# Designing a minibinder for a YceI-like protein

An arginine stands on one strand of the target site, offering both a positive charge to pair with and a long side chain to lie against. The target is a lipid/polyisoprenoid-binding YceI-like domain-containing protein from an unclassified Mangrovimonas, possibly just one domain of it. All structures and binding outcomes here are computed, and none is measured.

Target sequence: MLLTVSSTTGTYKINVKIHPDSQLTIVGNTNINKFNCGFDSKTLEEPIPVEFRRKGDNIYFKKAKLKLNTYLFDCGKKLINKDFQDLIKAETYPDIYLILKEVIPSTTDKNLVNAKVDFKIAGKTKEYTVPVTYDGKDDLSISGKLQLNIRDFDLENPKKLMGLIKVDDVITINFNLHIDTI

Starting binder, 65 residues: QKEFTEEEIIEIAELMKGYSPFELALLRKIARAIVKNGMEVDTSDLDPEDLMVLQALIAMEEKEQ

Predicted structure:
């Protein structure tokens, strides 16, 4: 390795695997109940190539892209699965992508970071800043939740029972990811 | 296994002050994967100071093996 002083910034290049015991759920609400759609994390077998660099207190990422096949969400009932798939236009856009852009560590809570993440859903991309807690003792575990409005992606809930059942446009995404480097 | 001079150890300690707890947790995980699992990491674009810290974390992990 040639060690030189350079104006270029350093980049780490690794492969990341999401453990199959990881959890990612989408929680939705209607005027009468809640529903949960869990992603089948056992299907996340392929390592993700990730590049990141440090600058100041922040970490910047490239290629840190997680692909979630929309047909691998289970909402507990086949009819609800179909409704979810229709809502997000799964036939045309079968994959949701989560693209990690930047991690900003908290200055006051050492176990908290703010993650800037691009969500690509139904062909639209929106950036969210997600507060994330982490535990890095043995494996890197990250946990958090995000509320998003499906209208941000030009999506619209269908009316049910001639409007008697109203589905809230705001959903909550809960995650607990166990991450390994390979 | 790399041995560090006293001057290098002092420099590494000073460099690590510029790392957040999250960065150190991530880099320790990487170092452990290198030592325990034989993971290869492309360091060709890594600047010298960050490389020195990574090498130190690897050496610390090797010592625990």
């Amino acid at each position: 390795m040639l060690l030189t002083v350079s104006s270029t910034t350093g980049t780490y290049k690794i492969n990341v695997k999401i453990h199959p015991d990881s959890q990612l759920t989408i929680v939705g609400n209607t005027n009468i109940n809640k529903f949960n759609c869990g992603f089948d994390s056992k299907t996340l077998e392929e390592p993700i190539p990730v590049e990141f660099r440090r600058k100041g207190d922040n970490i910047y990422f490239k290629k840190a892209k997680l692909k979630l096949n929309t047909y691998l969400f289970d909402c507990g009932k086949k009819l609800i699965n179909k409704d979810f798939q229709d809502l997000i236009k799964a036939e045309t856009y079968p994959d949701i992508y989560l693209i990690l852009k930047e991690v900003i560590p908290s200055t006051t809570d050492k176990n908290l970071v703010n993650a800037k993440v691009d969500f690509k859903i139904a062909g639209k991309t929106k950036e969210y800043t997600v507060p994330v807690t982490y535990d890095g003792k043995d494996d890197l575990s990250i946990s958090g939740k995000l509320q998003l409005n499906i209208r941000d992606f030009d999506l619209e809930n269908p009316k049910k029972l001639m409007g008697l059942i109203k589905v809230d446009d705001v959903i909550t995404i809960n995650f607990n990811l166990h991450i390994d480097t390979i | 296994q790399k041995e560090f001079t006293e001057e290098e150890i002092i420099e590494i300690a000073e460099l690590m002050k510029g790392y957040s707890p999250f960065e150190l947790a991530l880099l320790r995980k990487i170092a452990r994967a290198i030592v325990k699992n034989g993971m290869e990491v492309d360091t060709s674009d890594l600047d010298p100071e960050d490389l020195m810290v990574l090498q130190a974390l690897i050496a610390m992990e090797e010592k625990e093996q």

In the starting model, that arginine, Arg54, forms salt bridges with binder Glu23 and Asp50. The binder's second helix lies across the target's strands, and the following loop runs past target Gly10 to Lys13. Each trial changes the binder and is compared with the running best, initially this design.

## Trial 1

Is the binder predicted to bind better with L27I, I30T and R32F?

Prediction: No, far worse. All three sit in the second helix, where Leu27 touches target Tyr12, Ile30 meets target Ile14, Phe52 and Thr181, and Arg32 hydrogen-bonds to the backbone of target Asp138. The variant cannot be placed reliably, and no single change can be blamed.

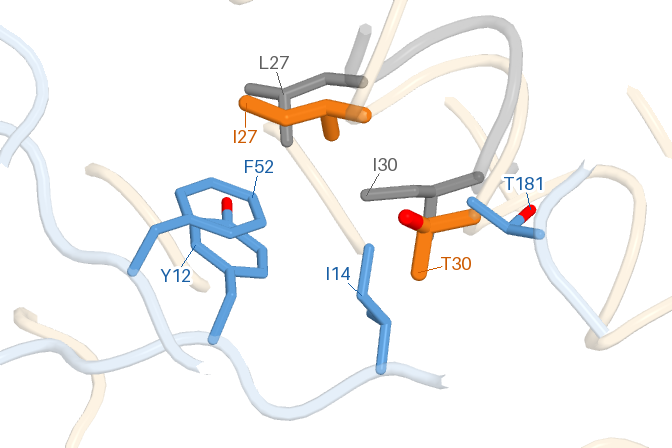
I30T and L27I near target Tyr12, Ile14, Phe52 and Thr181, with old side chains gray, new ones orange and target residues blue. Throughout, dashed lines are the polar contacts of just the one model drawn; a bond that most other predictions lack is treated as absent in the text.

## Trial 2

Should a variant with E23F and L27Q be expected to bind better or worse than the running best?

Prediction: Neither, about the same, so it is not kept. Binder Phe23 gives up the salt bridge to target Arg54 but adds packing against target Tyr12, to which binder Gln27 hydrogen-bonds. Binder Gly18 and Tyr19 lose their hydrogen bonds to Arg54, so gains and losses may cancel.

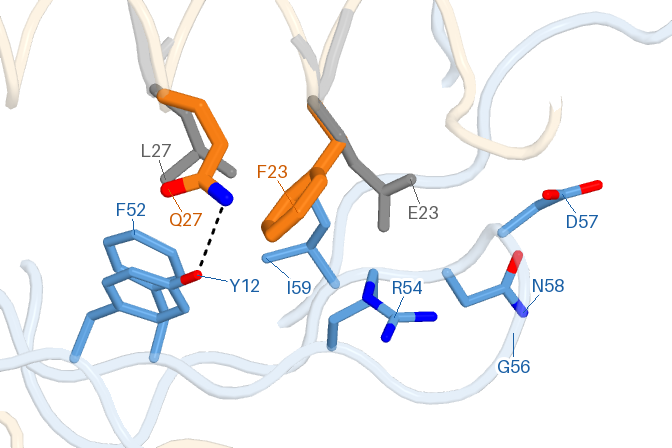
E23F and L27Q near target Tyr12, Arg54 and Ile59.

## Trial 3

Will L46A and L51I let the modelled binder engage the target more strongly?

Prediction: No, far less strongly, and no dependable pose emerges. In the running best, loop residue Leu46 rests on target Gly10 and Tyr12, while Leu51 in the third helix makes no lasting target contact. Alanine may be too short to replace Leu46, though the changes are not separated.

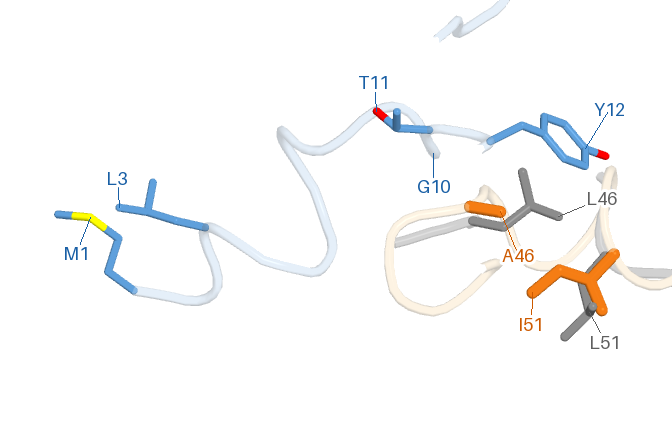
L46A and L51I near target Gly10, Thr11 and Tyr12.

## Trial 4

Would L26F and L27M compromise the binder's predicted hold?

Prediction: Yes, probably severely. Binder Leu26 and Leu27 lie against target Phe52 and Tyr12, respectively. Both replacements are hydrophobic, yet the variant's placement becomes uncertain, suggesting that shape matters at one or both positions.

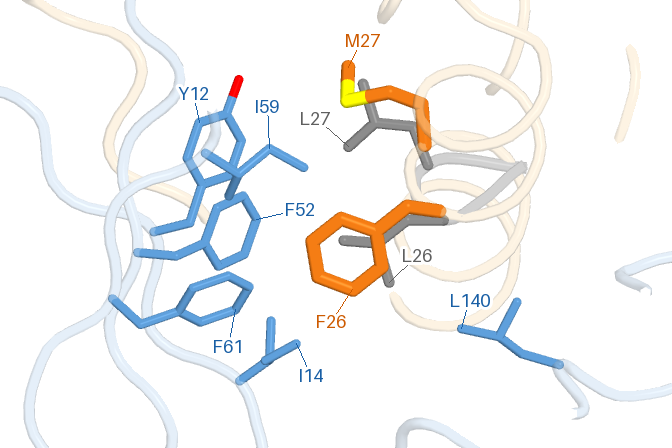
L26F and L27M near target Tyr12, Ile14 and Phe52.

## Trial 5

Does predicted binding improve with F22G and D42W?

Prediction: No, it is far worse, with no convincing pose. Glycine removes the ring that binder Phe22 sets among target Ile59, Val103, Val113 and Tyr134, and may loosen the second helix. Tryptophan cannot reproduce the salt bridge from loop residue Asp42 to target Lys13. Either loss could matter.

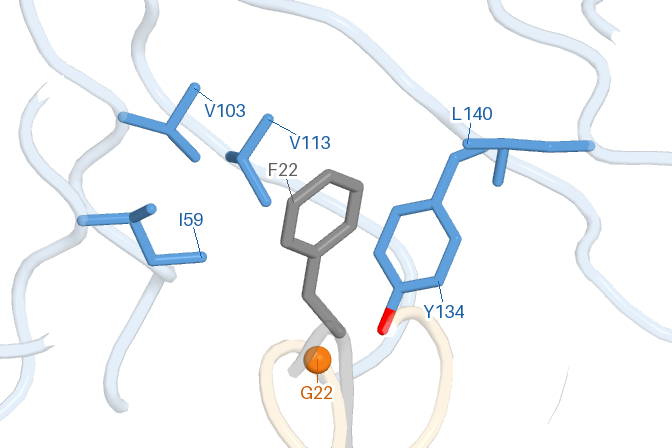
F22G, laid onto the earlier pose, near target Ile59, Val103, Val113 and Tyr134.

## Trial 6

Is F22N alone expected to bind better or worse than the running best?

Prediction: Worse; binding drops sharply, and the binder again cannot be placed with confidence. This isolates position 22. Like glycine, the small, polar asparagine probably fails to fill the hydrophobic pocket that phenylalanine occupies.

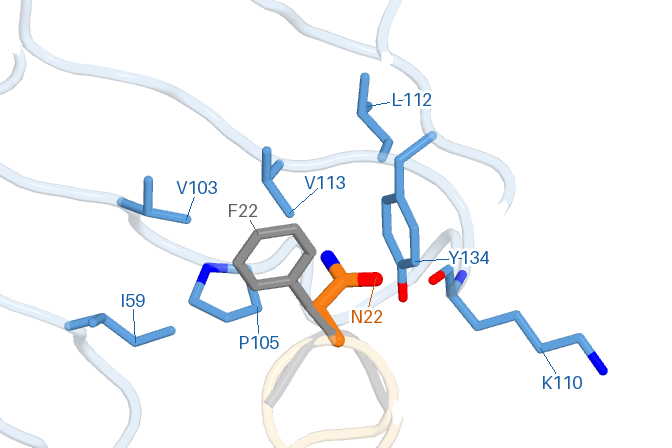
F22N, laid onto the earlier pose, near target Ile59, Val103, Val113 and Tyr134.

## Trial 7

Will L27Q and D50N make the predicted engagement stronger?

Prediction: No, weaker. In the binder's third helix, Asn50 touches target Tyr12 but trades the salt bridge with target Arg54 for a hydrogen bond. Binder Gln27 again hydrogen-bonds to Tyr12, and binder Tyr19 loses its bond to Arg54. The missing charge is a plausible cause, but L27Q may contribute.

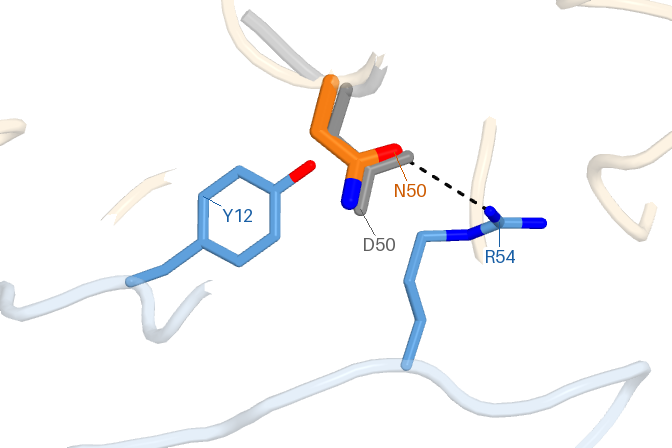
D50N near target Tyr12 and Arg54.

## Trial 8

Would K29V and N37K loosen the modelled hold on the target?

Prediction: Unlikely; the hold would probably tighten, and both changes enter the running best. In the second helix, Val29 gives up lysine's salt bridges to target Asp139 and Asp180, and instead touches target Gly136, Asp139 and Leu140. Binder Lys37, at a position previously without steady contact, now pairs with Asp139. Moving the charge may help, though neither change is tested alone.

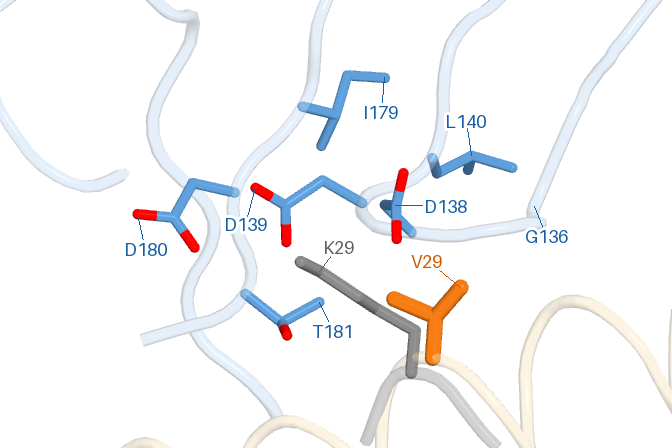
K29V near target Gly136, Asp139, Leu140 and Asp180.

## Trial 9

Is the binder predicted to bind better with L46G and D50Y?

Prediction: No, far worse, and its position is unresolved. Glycine removes the binder side chain resting on target Tyr12, while tyrosine removes the charge paired with target Arg54. This agrees with trials 3 and 7 without isolating either position.

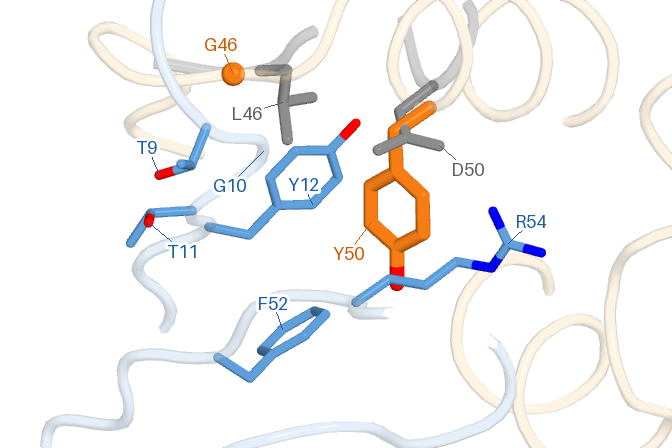
D50Y and L46G near target Gly10, Tyr12 and Arg54.

## Trial 10

Should E23F alone be expected to bind better or worse than the running best?

Prediction: Better; binding improves, and the change is kept. Binder Phe23 still lies against target Arg54 and Ile59 and now reaches target Tyr12, which also gains a hydrogen bond from binder Asp50. Broader packing apparently outweighs the lost salt bridge. L27Q may have masked this benefit in trial 2, although the running best has since changed.

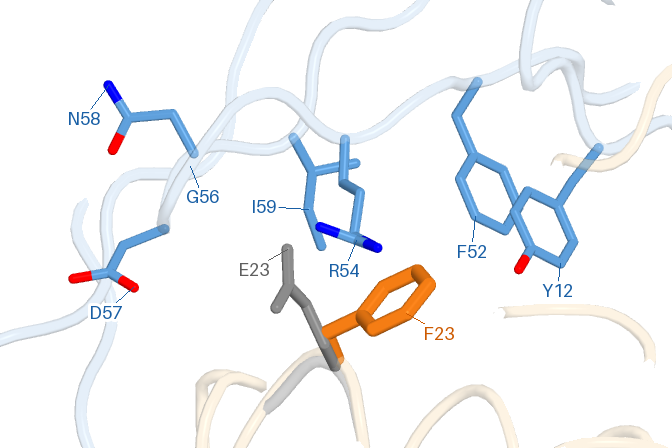
E23F near target Tyr12, Arg54 and Ile59.

## Trial 11

Will L26I, D45F and L46H let the modelled binder engage more strongly?

Prediction: No, far less strongly. Binder Ile26 still meets target Phe52, but Phe45 loses aspartate's salt bridge to target Lys13 and the backbone hydrogen bonds to target Thr9, Gly10 and Thr11. Binder His46 sits by target Ser6 and Thr9 instead of Tyr12. Disruption of this binder loop seems the likeliest cause.

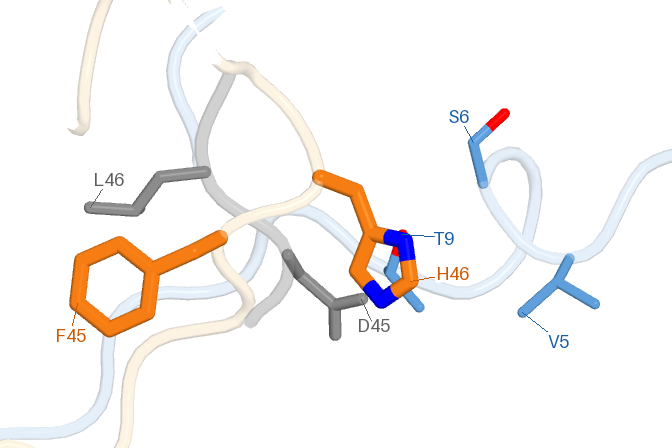
D45F and L46H near target Val5, Ser6 and Thr9, with the old binder laid onto the new pose.

## Trial 12

Would A25T, V41I and D45Q compromise the predicted hold?

Prediction: Unlikely; it would probably tighten, and all three are carried forward. Binder Gln45 loses the salt bridge to target Lys13 but hydrogen-bonds to target Thr9 and keeps backbone pairing with Gly10 and Thr11. In the second helix, Thr25 touches target Tyr134 as alanine did, while loop residue Ile41 only grazes the target. The credit cannot be divided.

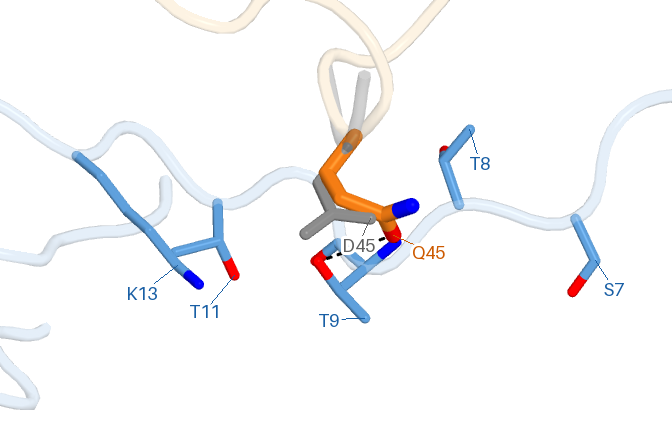
D45Q near target Thr9, Thr11 and Lys13.

## Trial 13

Does predicted binding improve with Y19A and M39V?

Prediction: No, it is worse. Both binder loop residues shrink: Ala19 no longer reaches target Arg54, and Val39 keeps target Thr181 and Ile182 but loses Ile14. Binder Gln45 also loses its hydrogen bonds to target Thr9. A few new contacts elsewhere apparently fail to compensate.

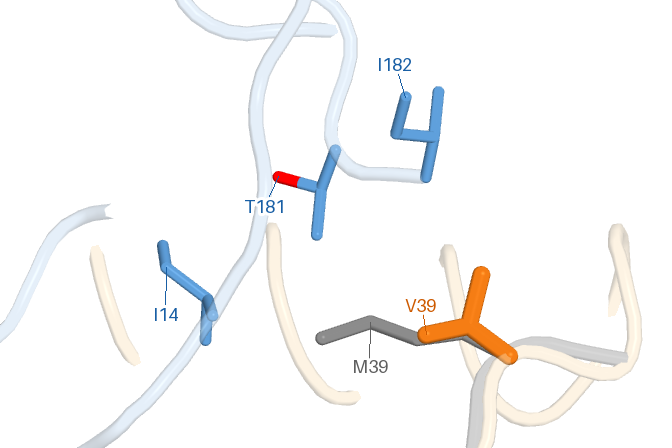
M39V near target Ile14, Thr181 and Ile182.

## Trial 14

Is a variant with G18R, P21L and L27F expected to bind better or worse than the running best?

Prediction: Worse; binding drops. Each binder position keeps its partner: Arg18 in the first helix brushes target Asp57, Leu21 meets target Lys110, and Phe27 meets target Tyr12. These contacts do not explain the drop, though losses at binder Arg32, Ala33 and Lys37 hint at a shifted second helix.

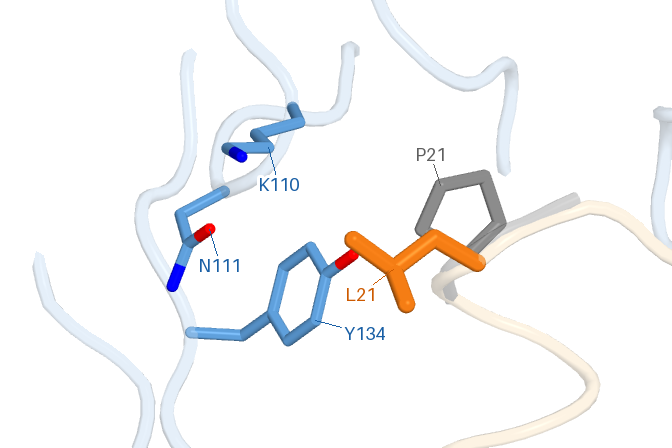
P21L near target Lys110, Asn111 and Tyr134.

## Trial 15

Will M39V and D47Y let the modelled binder engage more strongly?

Prediction: No, about as strongly, so neither is kept. Binder Val39 again loses target Ile14. Loop residue Tyr47 exchanges a hydrogen bond to target Thr8 for one to the Thr9 backbone, and lies against Thr9 and Gly10. Binder Glu49 gains a salt bridge to target Arg54. Either these gains offset M39V, or that change costs little.

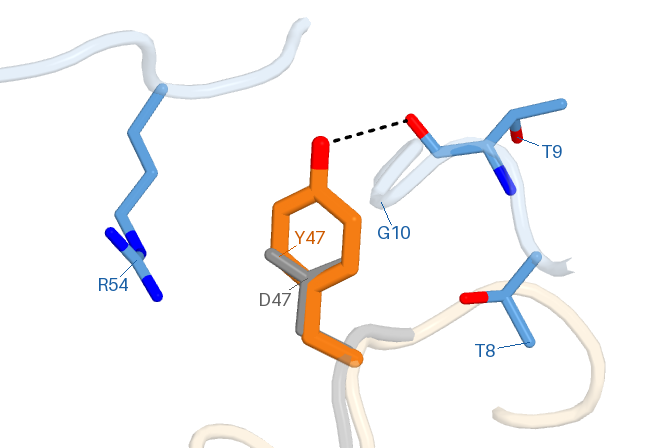
D47Y near target Thr8, Thr9, Gly10 and Arg54.

## Trial 16

Would I34V weaken the binder's predicted hold?

Prediction: Unlikely; the hold probably stays the same, and the running best stands. Neither side chain at this second-helix position makes steady contact with the target, which may explain why a small trim goes unnoticed.

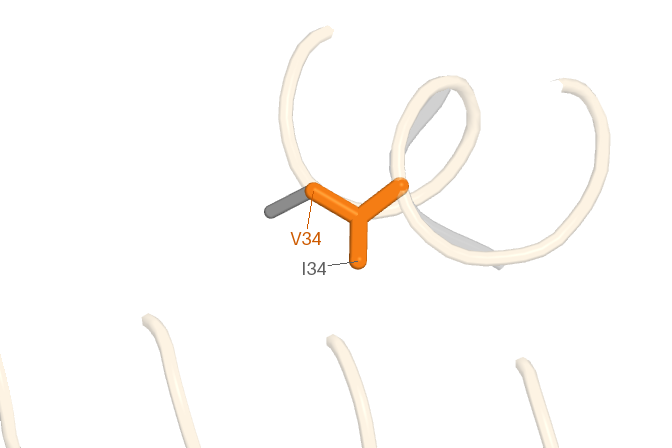
I34V, with no target residue close enough to be drawn.

## What this target wants from a binder

The overall best design comes from trial 12 and carries E23F, A25T, K29V, N37K, V41I and D45Q. It is predicted to bind far better than the start, with a confidently modelled interface.

Final binder: QKEFTEEEIIEIAELMKGYSPFFLTLLRVIARAIVKKGMEIDTSQLDPEDLMVLQALIAMEEKEQ

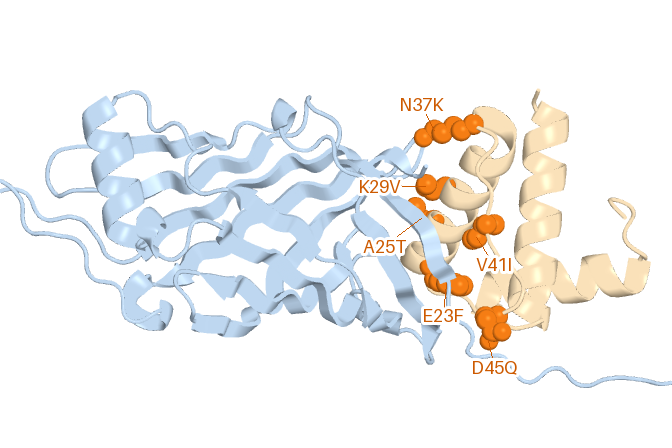
The final complex, with the target pale blue, the binder pale orange and side chains that differ from the start as orange spheres.

The predictions favor a hydrophobic face on the binder's second helix. Phe22 fills the pocket of target Ile59, Val103, Val113 and Tyr134, and Phe23 spans target Tyr12, Arg54 and Ile59; single changes support both choices. Leucines at binder positions 26 and 27 appear to suit target Phe52 and Tyr12.

Around that face, on the evidence of combined changes, the predictions favor binder Asp50 opposite target Arg54, and binder Val29 with Lys37 near target Asp139. Binder Arg32 adds hydrogen bonds to the target backbone. In the binder loop, they favor Gln45 paired with the target backbone and Leu46 against target Tyr12.

They argue against a small or polar residue at binder position 22 and, less certainly, against replacing Leu46, removing the charge at 50, or shrinking Tyr19 and Met39 together. Not every salt bridge needs preserving: each predicted improvement gives up at least one while gaining other contacts.